The site considered here, on a bacterial pyridoxal-phosphate dependent enzyme, posed a problem of mixed chemistry. Its helices and loops placed leucine, valine and alanine side chains beside arginines and polar backbone groups. Covering such a surface displaces water, which benefits the nonpolar parts but is costly for the polar ones unless they find new partners.

Target sequence: MSPTTEVVCIQPSGAPALALSWRARSVVTTDRTDTIADGVAGRFPIAVVLQDLLAVADQVPLVEEASIKAGMRLLHRHAGLVVEPSAALGIAAILEDPSRYRGKRVVAVICGSNVLPDAFSAWIKD

Starting antibody Fv: VH: QVQLKESGPGILQPSQTLSLTCSFSGFSLSTDDVVISWIRQPSGKGLEWLAHIFSEDIKFYNPSLKSRLKISKDTSNNQVFLKITSVDTADTATYYCVQLPRDYWGQGTSVTVSS VL: DIVLTQSPGSLAVSLGQRATISCRASESLNELQKLGFHWYQQKPGQPPKLLIYRVSKRASGIPDRFSGSGSRTDFTLTINPVEADDVATYYCQQQYGNRMTFGAGTKLEIK

Backbone model:
Amino acid sequence: MSPTTEVVCIQPSGAPALALSWRARSVVTTDRTDTIADGVAGRFPIAVVLQDLLAVADQVPLVEEASIKAGMRLLHRHAGLVVEPSAALGIAAILEDPSRYRGKRVVAVICGSNVLPDAFSAWIKD
Amino acid sequence: QVQLKESGPGILQPSQTLSLTCSFSGFSLSTDDVVISWIRQPSGKGLEWLAHIFSEDIKFYNPSLKSRLKISKDTSNNQVFLKITSVDTADTATYYCVQLPRDYWGQGTSVTVSS
Amino acid sequence: DIVLTQSPGSLAVSLGQRATISCRASESLNELQKLGFHWYQQKPGQPPKLLIYRVSKRASGIPDRFSGSGSRTDFTLTINPVEADDVATYYCQQQYGNRMTFGAGTKLEIK
Repeated sequence: MSPTTEVVCIQPSGAPALALSWRARSVVTTDRTDTIADGVAGRFPIAVVLQDLLAVADQVPLVEEASIKAGMRLLHRHAGLVVEPSAALGIAAILEDPSRYRGKRVVAVICGSNVLPDAFSAWIKD
Repeated sequence: QVQLKESGPGILQPSQTLSLTCSFSGFSLSTDDVVISWIRQPSGKGLEWLAHIFSEDIKFYNPSLKSRLKISKDTSNNQVFLKITSVDTADTATYYCVQLPRDYWGQGTSVTVSS
Repeated sequence: DIVLTQSPGSLAVSLGQRATISCRASESLNELQKLGFHWYQQKPGQPPKLLIYRVSKRASGIPDRFSGSGSRTDFTLTINPVEADDVATYYCQQQYGNRMTFGAGTKLEIK
């Protein structure tokens, strides 16, 4: 990895445990989760995942549900992709704070399309 | 350059409320993914954690002191506050604020609760 | 809460010798709990400084004469060789489940 490349790992605010654990350098738990990004929704981190995150991540921001849905709409409208909510986290982060990324070369990993058509349509409707 | 600086009253009387301020520079609660913690150290003794506050206003307290502690923040002025109600001589200590994950510590502020 | 018991309370070591500081946890630490196990150095008149994190990883700028090890209930900070600059109090710390606890400290002095 290039010494000037920043690694940003995005988590939903409705399931913040991994992001908070990264900041505290220890396990932080929460009582519940509330997000459509169920592929990353946990009340506490998995040890290997937190260990890897502590080794590689430079930032671990939290994003809101509305931004996840907006990211899914953007990927569908402009790239023709139907993605599960967790795949839209990177786009959601850019939407919430575009000034953080302005003037930079950004790679957003779009992973995961395991989503039912009715659920997808309901989430992006607005 | 990251800096944190604690300030407080220096001396209080028992039963008063201790109010502490952590003022910082070199990072922002609005743009950085951090936690601010309060830790105290009585003279010649060990360290005791008091509270955490995250950028998203999520808060955790030491359970043995929870009923007496309130942590809050002022994001626009780069400040975090800690209040300890109903102080007694056991609250005499140096109080530190700490930024995690980078482990930046303030120099501490001495607080004495005189009998 | 996990109670951390440090031994010894104070230690006098000659320059160039090995110093060993022990920290015993009140219960066996699992993999998640070990991620929050750290060592701090506090020199007189200064705030604590992170020395070793996650049991055995040296913090930035910490020389390799400092090392950490341990598992389950028994954790060790080793300083080898001891130098004059190492006069300080050393604390183990455990952080898990939205809580942070410290050992009572071990004071290192030069003989």

All structures and outcomes below were predicted from a structural model, and none was verified by experiment. Binder residues carry the prefix H: (heavy chain) or L: (light chain), numbered sequentially along each chain; unprefixed residues belong to the target. Each candidate was made from, and compared with, the best design so far, called the parent.

## Candidate 1

Tryptophan in place of H:Phe54 (CDR-H2), with glutamine in place of H:Pro101 (CDR-H3), scored below the starting design. One mutation enlarged an aromatic ring and the other freed a constrained backbone. Neither design was placed reliably on the target, so contacts could not explain the result.

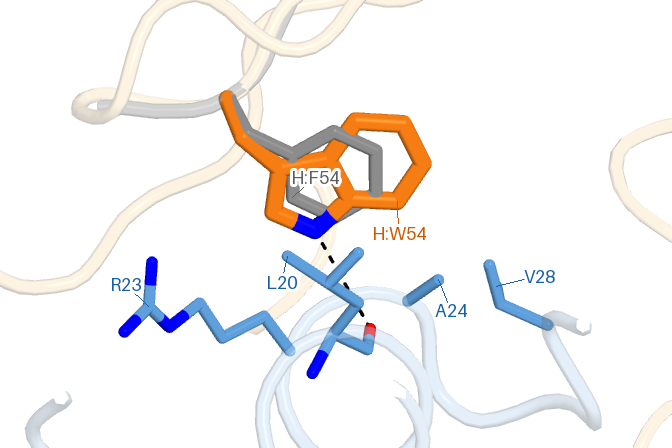
Tryptophan in place of H:Phe54 near Leu20, Arg23 and Ala24, with the old side chain gray, the new one orange and target residues blue. The close-ups each come from a single predicted structure, whose polar contacts are dashed; the text follows the consensus of the predictions, so the two can differ.

## Candidate 2

Threonine in place of H:Ile58 (CDR-H2) and methionine in place of L:Asn98 (CDR-L3) were together disfavored by the calculation. The first position gained polarity and the second lost it, but the binding geometry remained too uncertain to interpret.

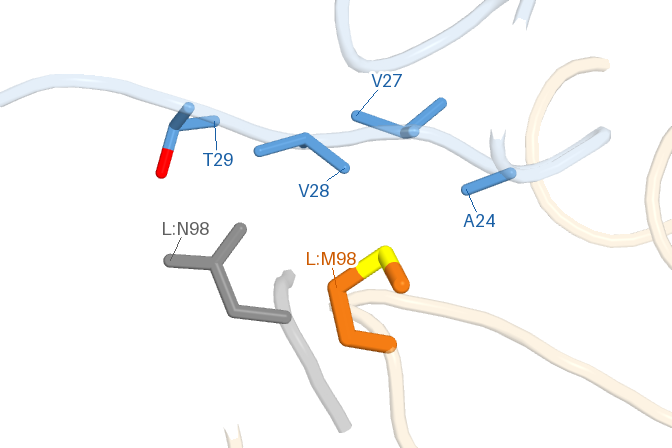
Methionine in place of L:Asn98, shown with Val27, Val28 and Thr29.

## Candidate 3

Glutamate in place of H:Val35 (CDR-H1), combined with serine in place of L:Asn98, was predicted to weaken binding. The pair added a negative charge and shortened a polar side chain, again without yielding a dependable model of the complex.

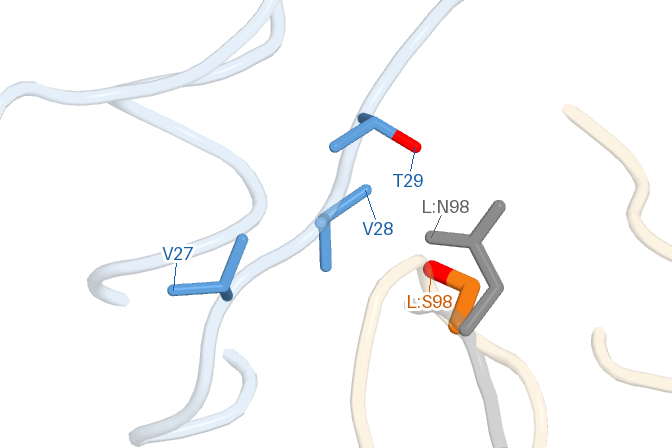
Serine in place of L:Asn98, near Val27, Val28 and Thr29.

## Candidate 4

Tyrosine in place of H:Ile58 scored about level with the parent and was not retained. The complex could now be interpreted, with the aromatic ring lying against Pro16 and Leu20 on a helical part of the target. That nonpolar contact brought no clear advantage by itself.

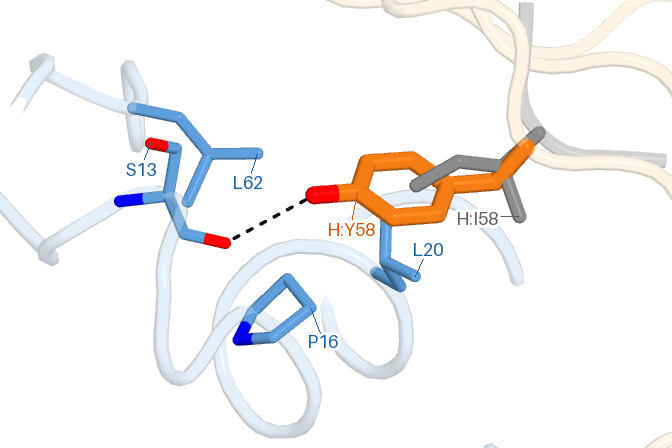
Tyrosine in place of H:Ile58, with Ser13, Pro16, Leu20 and Leu62.

## Candidate 5

Lysine in place of H:Val35 and arginine in place of H:Asp103 (CDR-H3) were jointly predicted to be damaging, leaving the starting design as the parent. Added positive charge might suit an arginine-bearing site poorly, but no trustworthy contacts were available to support this inference.

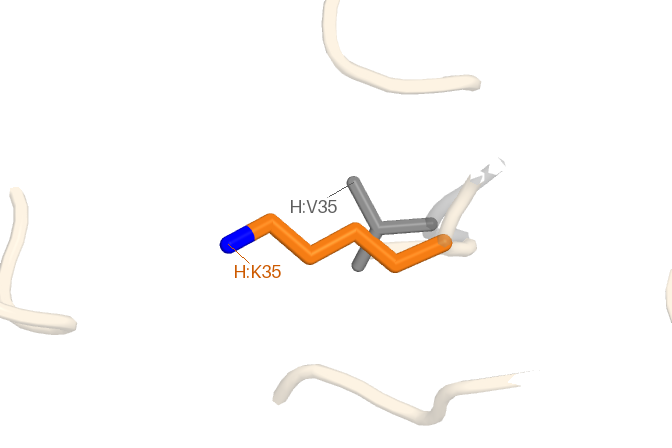
Lysine in place of H:Val35, with the old binder laid onto the new pose and no target residue close enough to be drawn.

## Candidate 6

Tyrosine in place of H:Ile58, now with alanine in place of L:Gln95 (CDR-L3), scored above the starting design, and this candidate became the parent. The tyrosine again rested on Pro16 and Leu20 and also hydrogen-bonded to the Ser13 backbone, while L:Ala95 only grazed Ser26.

Because tyrosine alone had been neutral, the gain appeared to require the alanine, either independently or in cooperation with it. A smaller side chain may have let CDR-L3 settle against the target loop.

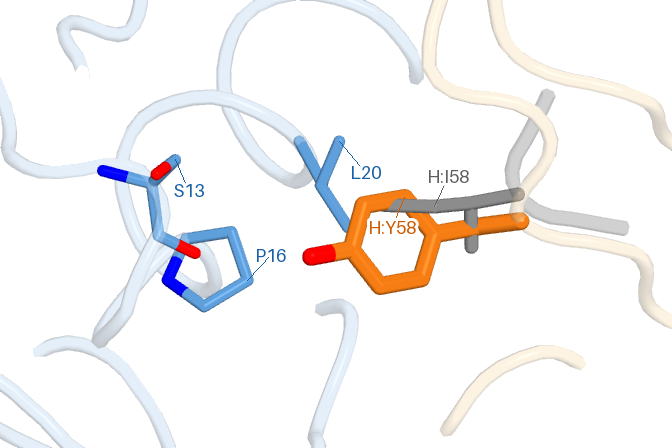
Tyrosine in place of H:Ile58, beside Ser13, Pro16 and Leu20.

## Candidate 7

Glycine in place of H:Val34 (CDR-H1) and phenylalanine in place of H:Tyr58 were predicted to be tolerated, without displacing the parent. Phenylalanine kept the packing against Pro16 and Leu20 but lacked the hydroxyl needed to bond to Ser13. The valine's faint contact with Arg23 disappeared, as did the packing of L:Leu50 against Arg25. The ring at H:58 therefore seemed more important than its hydroxyl, although the two mutations could have offset each other.

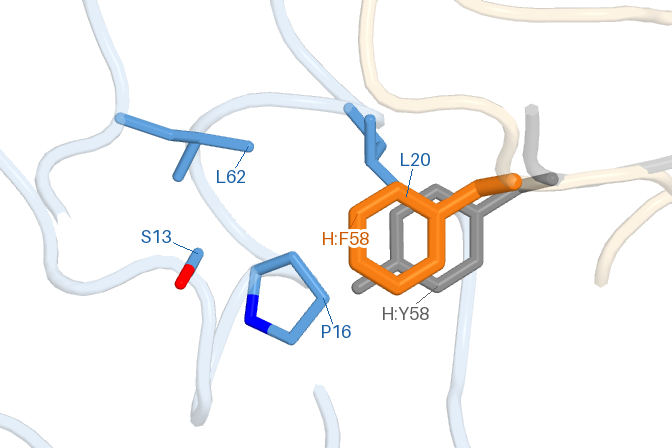
Phenylalanine in place of H:Tyr58, with Ser13, Pro16 and Leu20.

## Candidate 8

Serine in place of L:Gly36 (CDR-L1) and asparagine in place of L:Gly97 (CDR-L3) were predicted to strengthen binding, and both were carried forward. Where glycine had merely brushed Arg25 and Ser26, L:Ser36 packed against Ser26. L:Asn97 preserved the existing main-chain hydrogen bond with Val27.

Elsewhere, L:Ala95 closed onto Ser26, and H:Val35 and H:Phe54 onto Ala24, although H:Asp33 lost its salt bridge to Arg23. Closer packing plausibly outweighed that loss, but neither mutation could be credited separately.

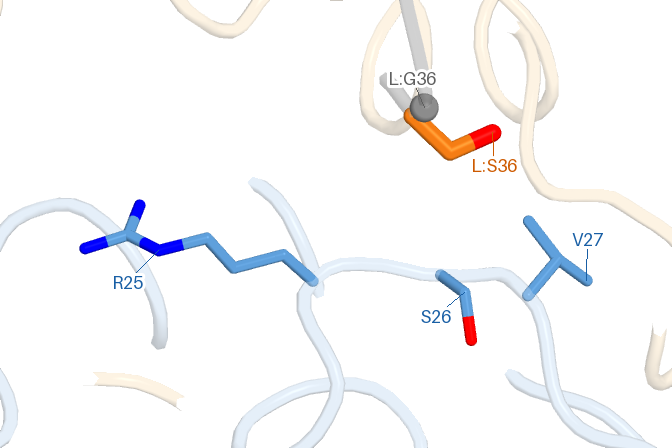
Serine in place of L:Gly36, near Arg25, Ser26 and Val27.

## Candidate 9

Proline in place of H:Phe54 was predicted to boost binding and joined the parent. Phenylalanine had contacted Leu20, Arg23 and Ala24, whereas the compact proline kept only Leu20. However, H:Asp33 in CDR-H1 regained its salt bridge to Arg23, packed against Val60 and hydrogen-bonded to that residue's backbone. The benefit was probably indirect, with removal of the bulky ring making room for a better polar arrangement around Arg23.

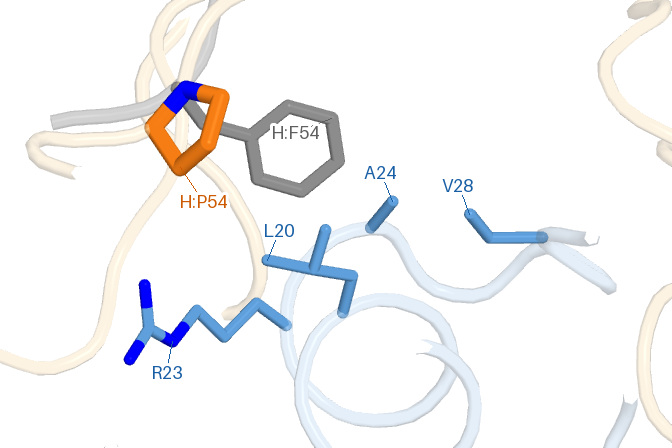
Proline in place of H:Phe54, with Leu20, Arg23 and Ala24.

## Candidate 10

Methionine in place of L:Leu35 (CDR-L1) scored below the parent. Both side chains lay against Ala47, Leu50 and Gln51, so the contacts did not explain the difference. Branched leucine may have fitted this helical patch at a lower cost in flexibility.

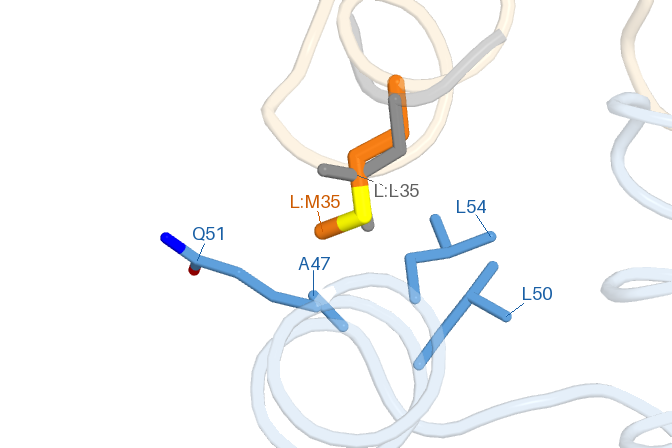
Methionine in place of L:Leu35, beside Ala47, Leu50 and Gln51.

## Candidate 11

Proline in place of H:Asp33 was predicted to diminish binding. Aspartate had formed salt bridges with Arg23 and Arg100, hydrogen-bonded to the Val60 backbone, and packed against Arg23, Val60 and Pro61. Proline offered a main-chain hydrogen bond to Arg23 and packing against Arg23 and Gln59, but no charge. H:Val35 also lost its packing with Ala24, and H:Pro101 with Arg25. The carboxylate thus appeared to anchor this part of the heavy chain.

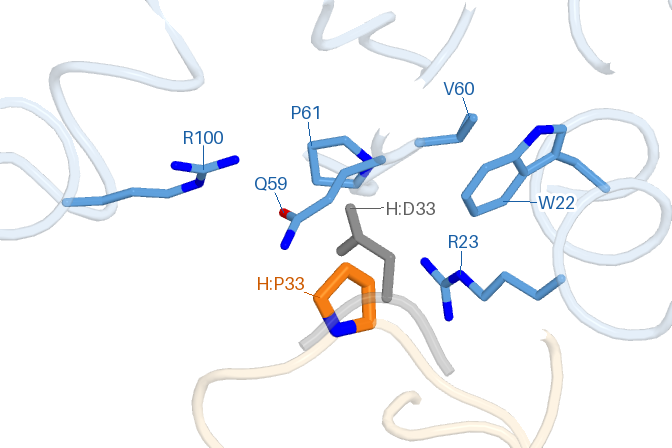
Proline in place of H:Asp33, with Arg23, Gln59, Val60 and Arg100.

## Candidate 12

Isoleucine in place of H:Val34 scored about the same as the parent, and valine was kept. Either residue made only glancing contact with Arg23, so the extra carbon apparently had little to engage. This agreed with the earlier tolerance of a pair that put glycine here.

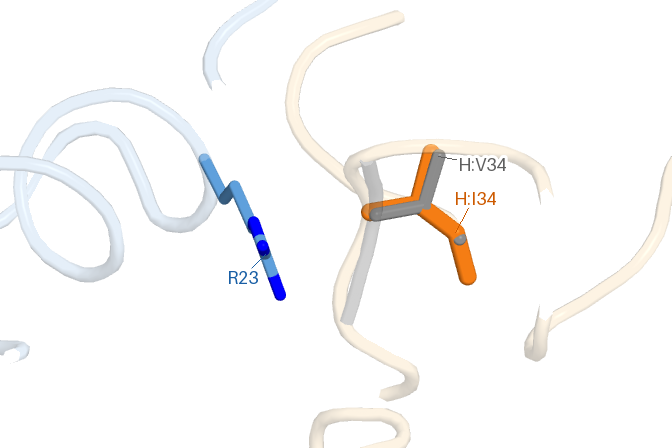
Isoleucine in place of H:Val34, near Arg23.

## Candidate 13

Tyrosine in place of H:Asp32 (CDR-H1), together with isoleucine in place of H:Pro54, scored far below the parent. The aspartate had lightly touched Arg100 and the proline had rested on Leu20; after mutation, the Fv could no longer be positioned with confidence. Added bulk, lost charge or altered loop geometry might have been responsible, and the two mutations were not separated.

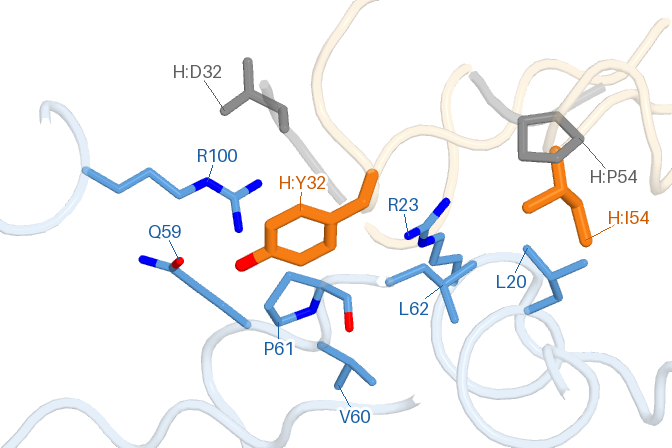
Tyrosine in place of H:Asp32 and isoleucine in place of H:Pro54, laid onto the parent's pose near Leu20, Arg23 and Arg100.

## Candidate 14

Leucine in place of H:Phe60 (CDR-H2) was predicted to be tolerated, with no gain that would change the parent. Phenylalanine had spanned Leu20 and Val28, while leucine reached only Val28. The lost contact may have mattered little because H:Pro54 and H:Tyr58 also covered Leu20.

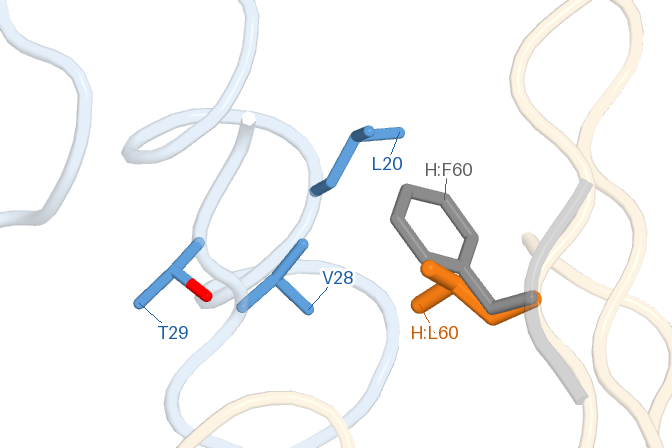
Leucine in place of H:Phe60, with Leu20, Val28 and Thr29.

## Candidate 15

Lysine in place of the framework residue L:Tyr53 and valine in place of L:Asn98 were disfavored as a pair by the calculation. Tyrosine had scarcely reached Arg25, whereas lysine brought a like charge close to it. Valine kept the main-chain bond with Val27 but exchanged asparagine's hydrogen bonds and packing at Thr29 for nonpolar contact with Val28.

The backbone bond between L:Ala95 and Val27 was also lost, along with the packing of H:Val35 against Ala24. Both repulsion and poorer hydrogen bonding were plausible causes.

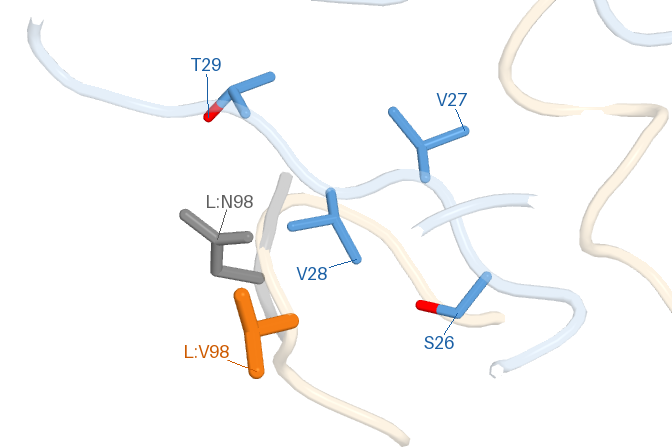
Valine in place of L:Asn98, beside Ser26, Val27, Val28 and Thr29.

## Candidate 16

Lysine in place of H:Asp33, with phenylalanine in place of L:Glu31 (CDR-L1), was predicted to weaken binding. The aspartate's network with Arg23, Arg100 and Val60 shrank to a marginal contact with Arg23, and H:Val35 and H:Pro101 again lost their packing against Ala24 and Arg25, respectively.

Phenylalanine covered Ala47 and Gln51, where glutamate had only skimmed Ala47, and L:Asn98 gained contact with Val28. Given the similar losses with proline at H:33, removal of the carboxylate was the likelier cause.

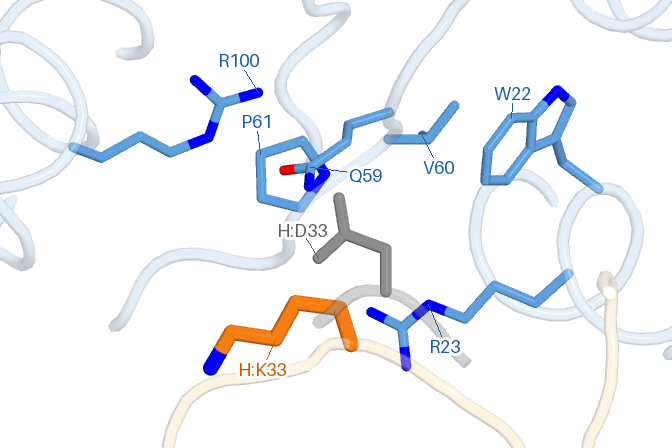
Lysine in place of H:Asp33, with Arg23, Val60, Pro61 and Arg100.

## Candidate 17

Glutamate in place of L:Met100 (CDR-L3) was predicted to be advantageous and was retained. Methionine had made only slight contact with Ala24 and Ser26. Glutamate hydrogen-bonded to Ser26, and the L:Ala95 backbone gained a bond to the same residue. A strong hydrogen-bond acceptor probably suited this serine better than a loosely fitting nonpolar chain.

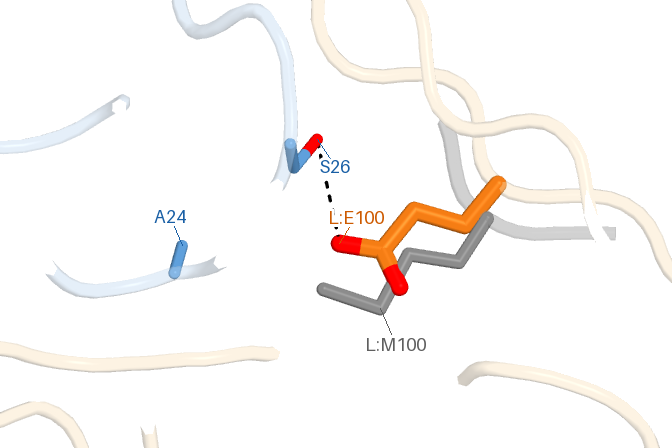
Glutamate in place of L:Met100, near Ala24 and Ser26.

## The resulting design

Candidate 17 was the best design overall: VH: QVQLKESGPGILQPSQTLSLTCSFSGFSLSTDDVVISWIRQPSGKGLEWLAHIPSEDYKFYNPSLKSRLKISKDTSNNQVFLKITSVDTADTATYYCVQLPRDYWGQGTSVTVSS VL: DIVLTQSPGSLAVSLGQRATISCRASESLNELQKLSFHWYQQKPGQPPKLLIYRVSKRASGIPDRFSGSGSRTDFTLTINPVEADDVATYYCQQAYNNRETFGAGTKLEIK

It scored far above the starting Fv and carried six mutations, giving H:Pro54, H:Tyr58, L:Ser36, L:Ala95, L:Asn97 and L:Glu100. Its interface was predicted with moderate confidence, so individual contacts remained provisional.

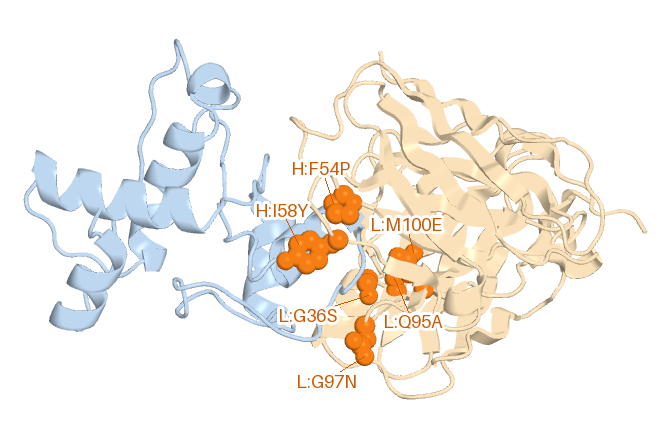
The final complex, with the target pale blue, the binder pale orange and side chains that differ from the start as orange spheres.

## What the predictions favored

On the heavy chain, the predictions favored aspartate at H:33, facing Arg23 and Arg100, and a compact proline at H:54. H:Glu56 also paired with Arg23, while H:Val35 and H:Pro101 packed along the stretch from Trp22 to Arg25. An aromatic ring at H:58 covered Pro16 and Leu20, though it gave no gain alone. H:34 and H:60 accepted the nonpolar alternatives tried.

On the light chain, the favored design met the loop from Arg25 to Thr29 with small or polar residues. L:Ser36 and L:Ala95 fitted against Ser26, L:Glu100 supplied an acceptor for it, the CDR-L3 backbone paired with Val27, and L:Asn97 and L:Asn98 hydrogen-bonded to Thr29. Leucine was preferred to methionine at L:35, against the patch around Leu50.

The clearest change to avoid was removal of the H:33 carboxylate. On the less certain evidence of paired mutations, the calculation also disfavored positive charge near the target's arginines, larger residues at H:32 and H:54, and replacement of L:Asn98.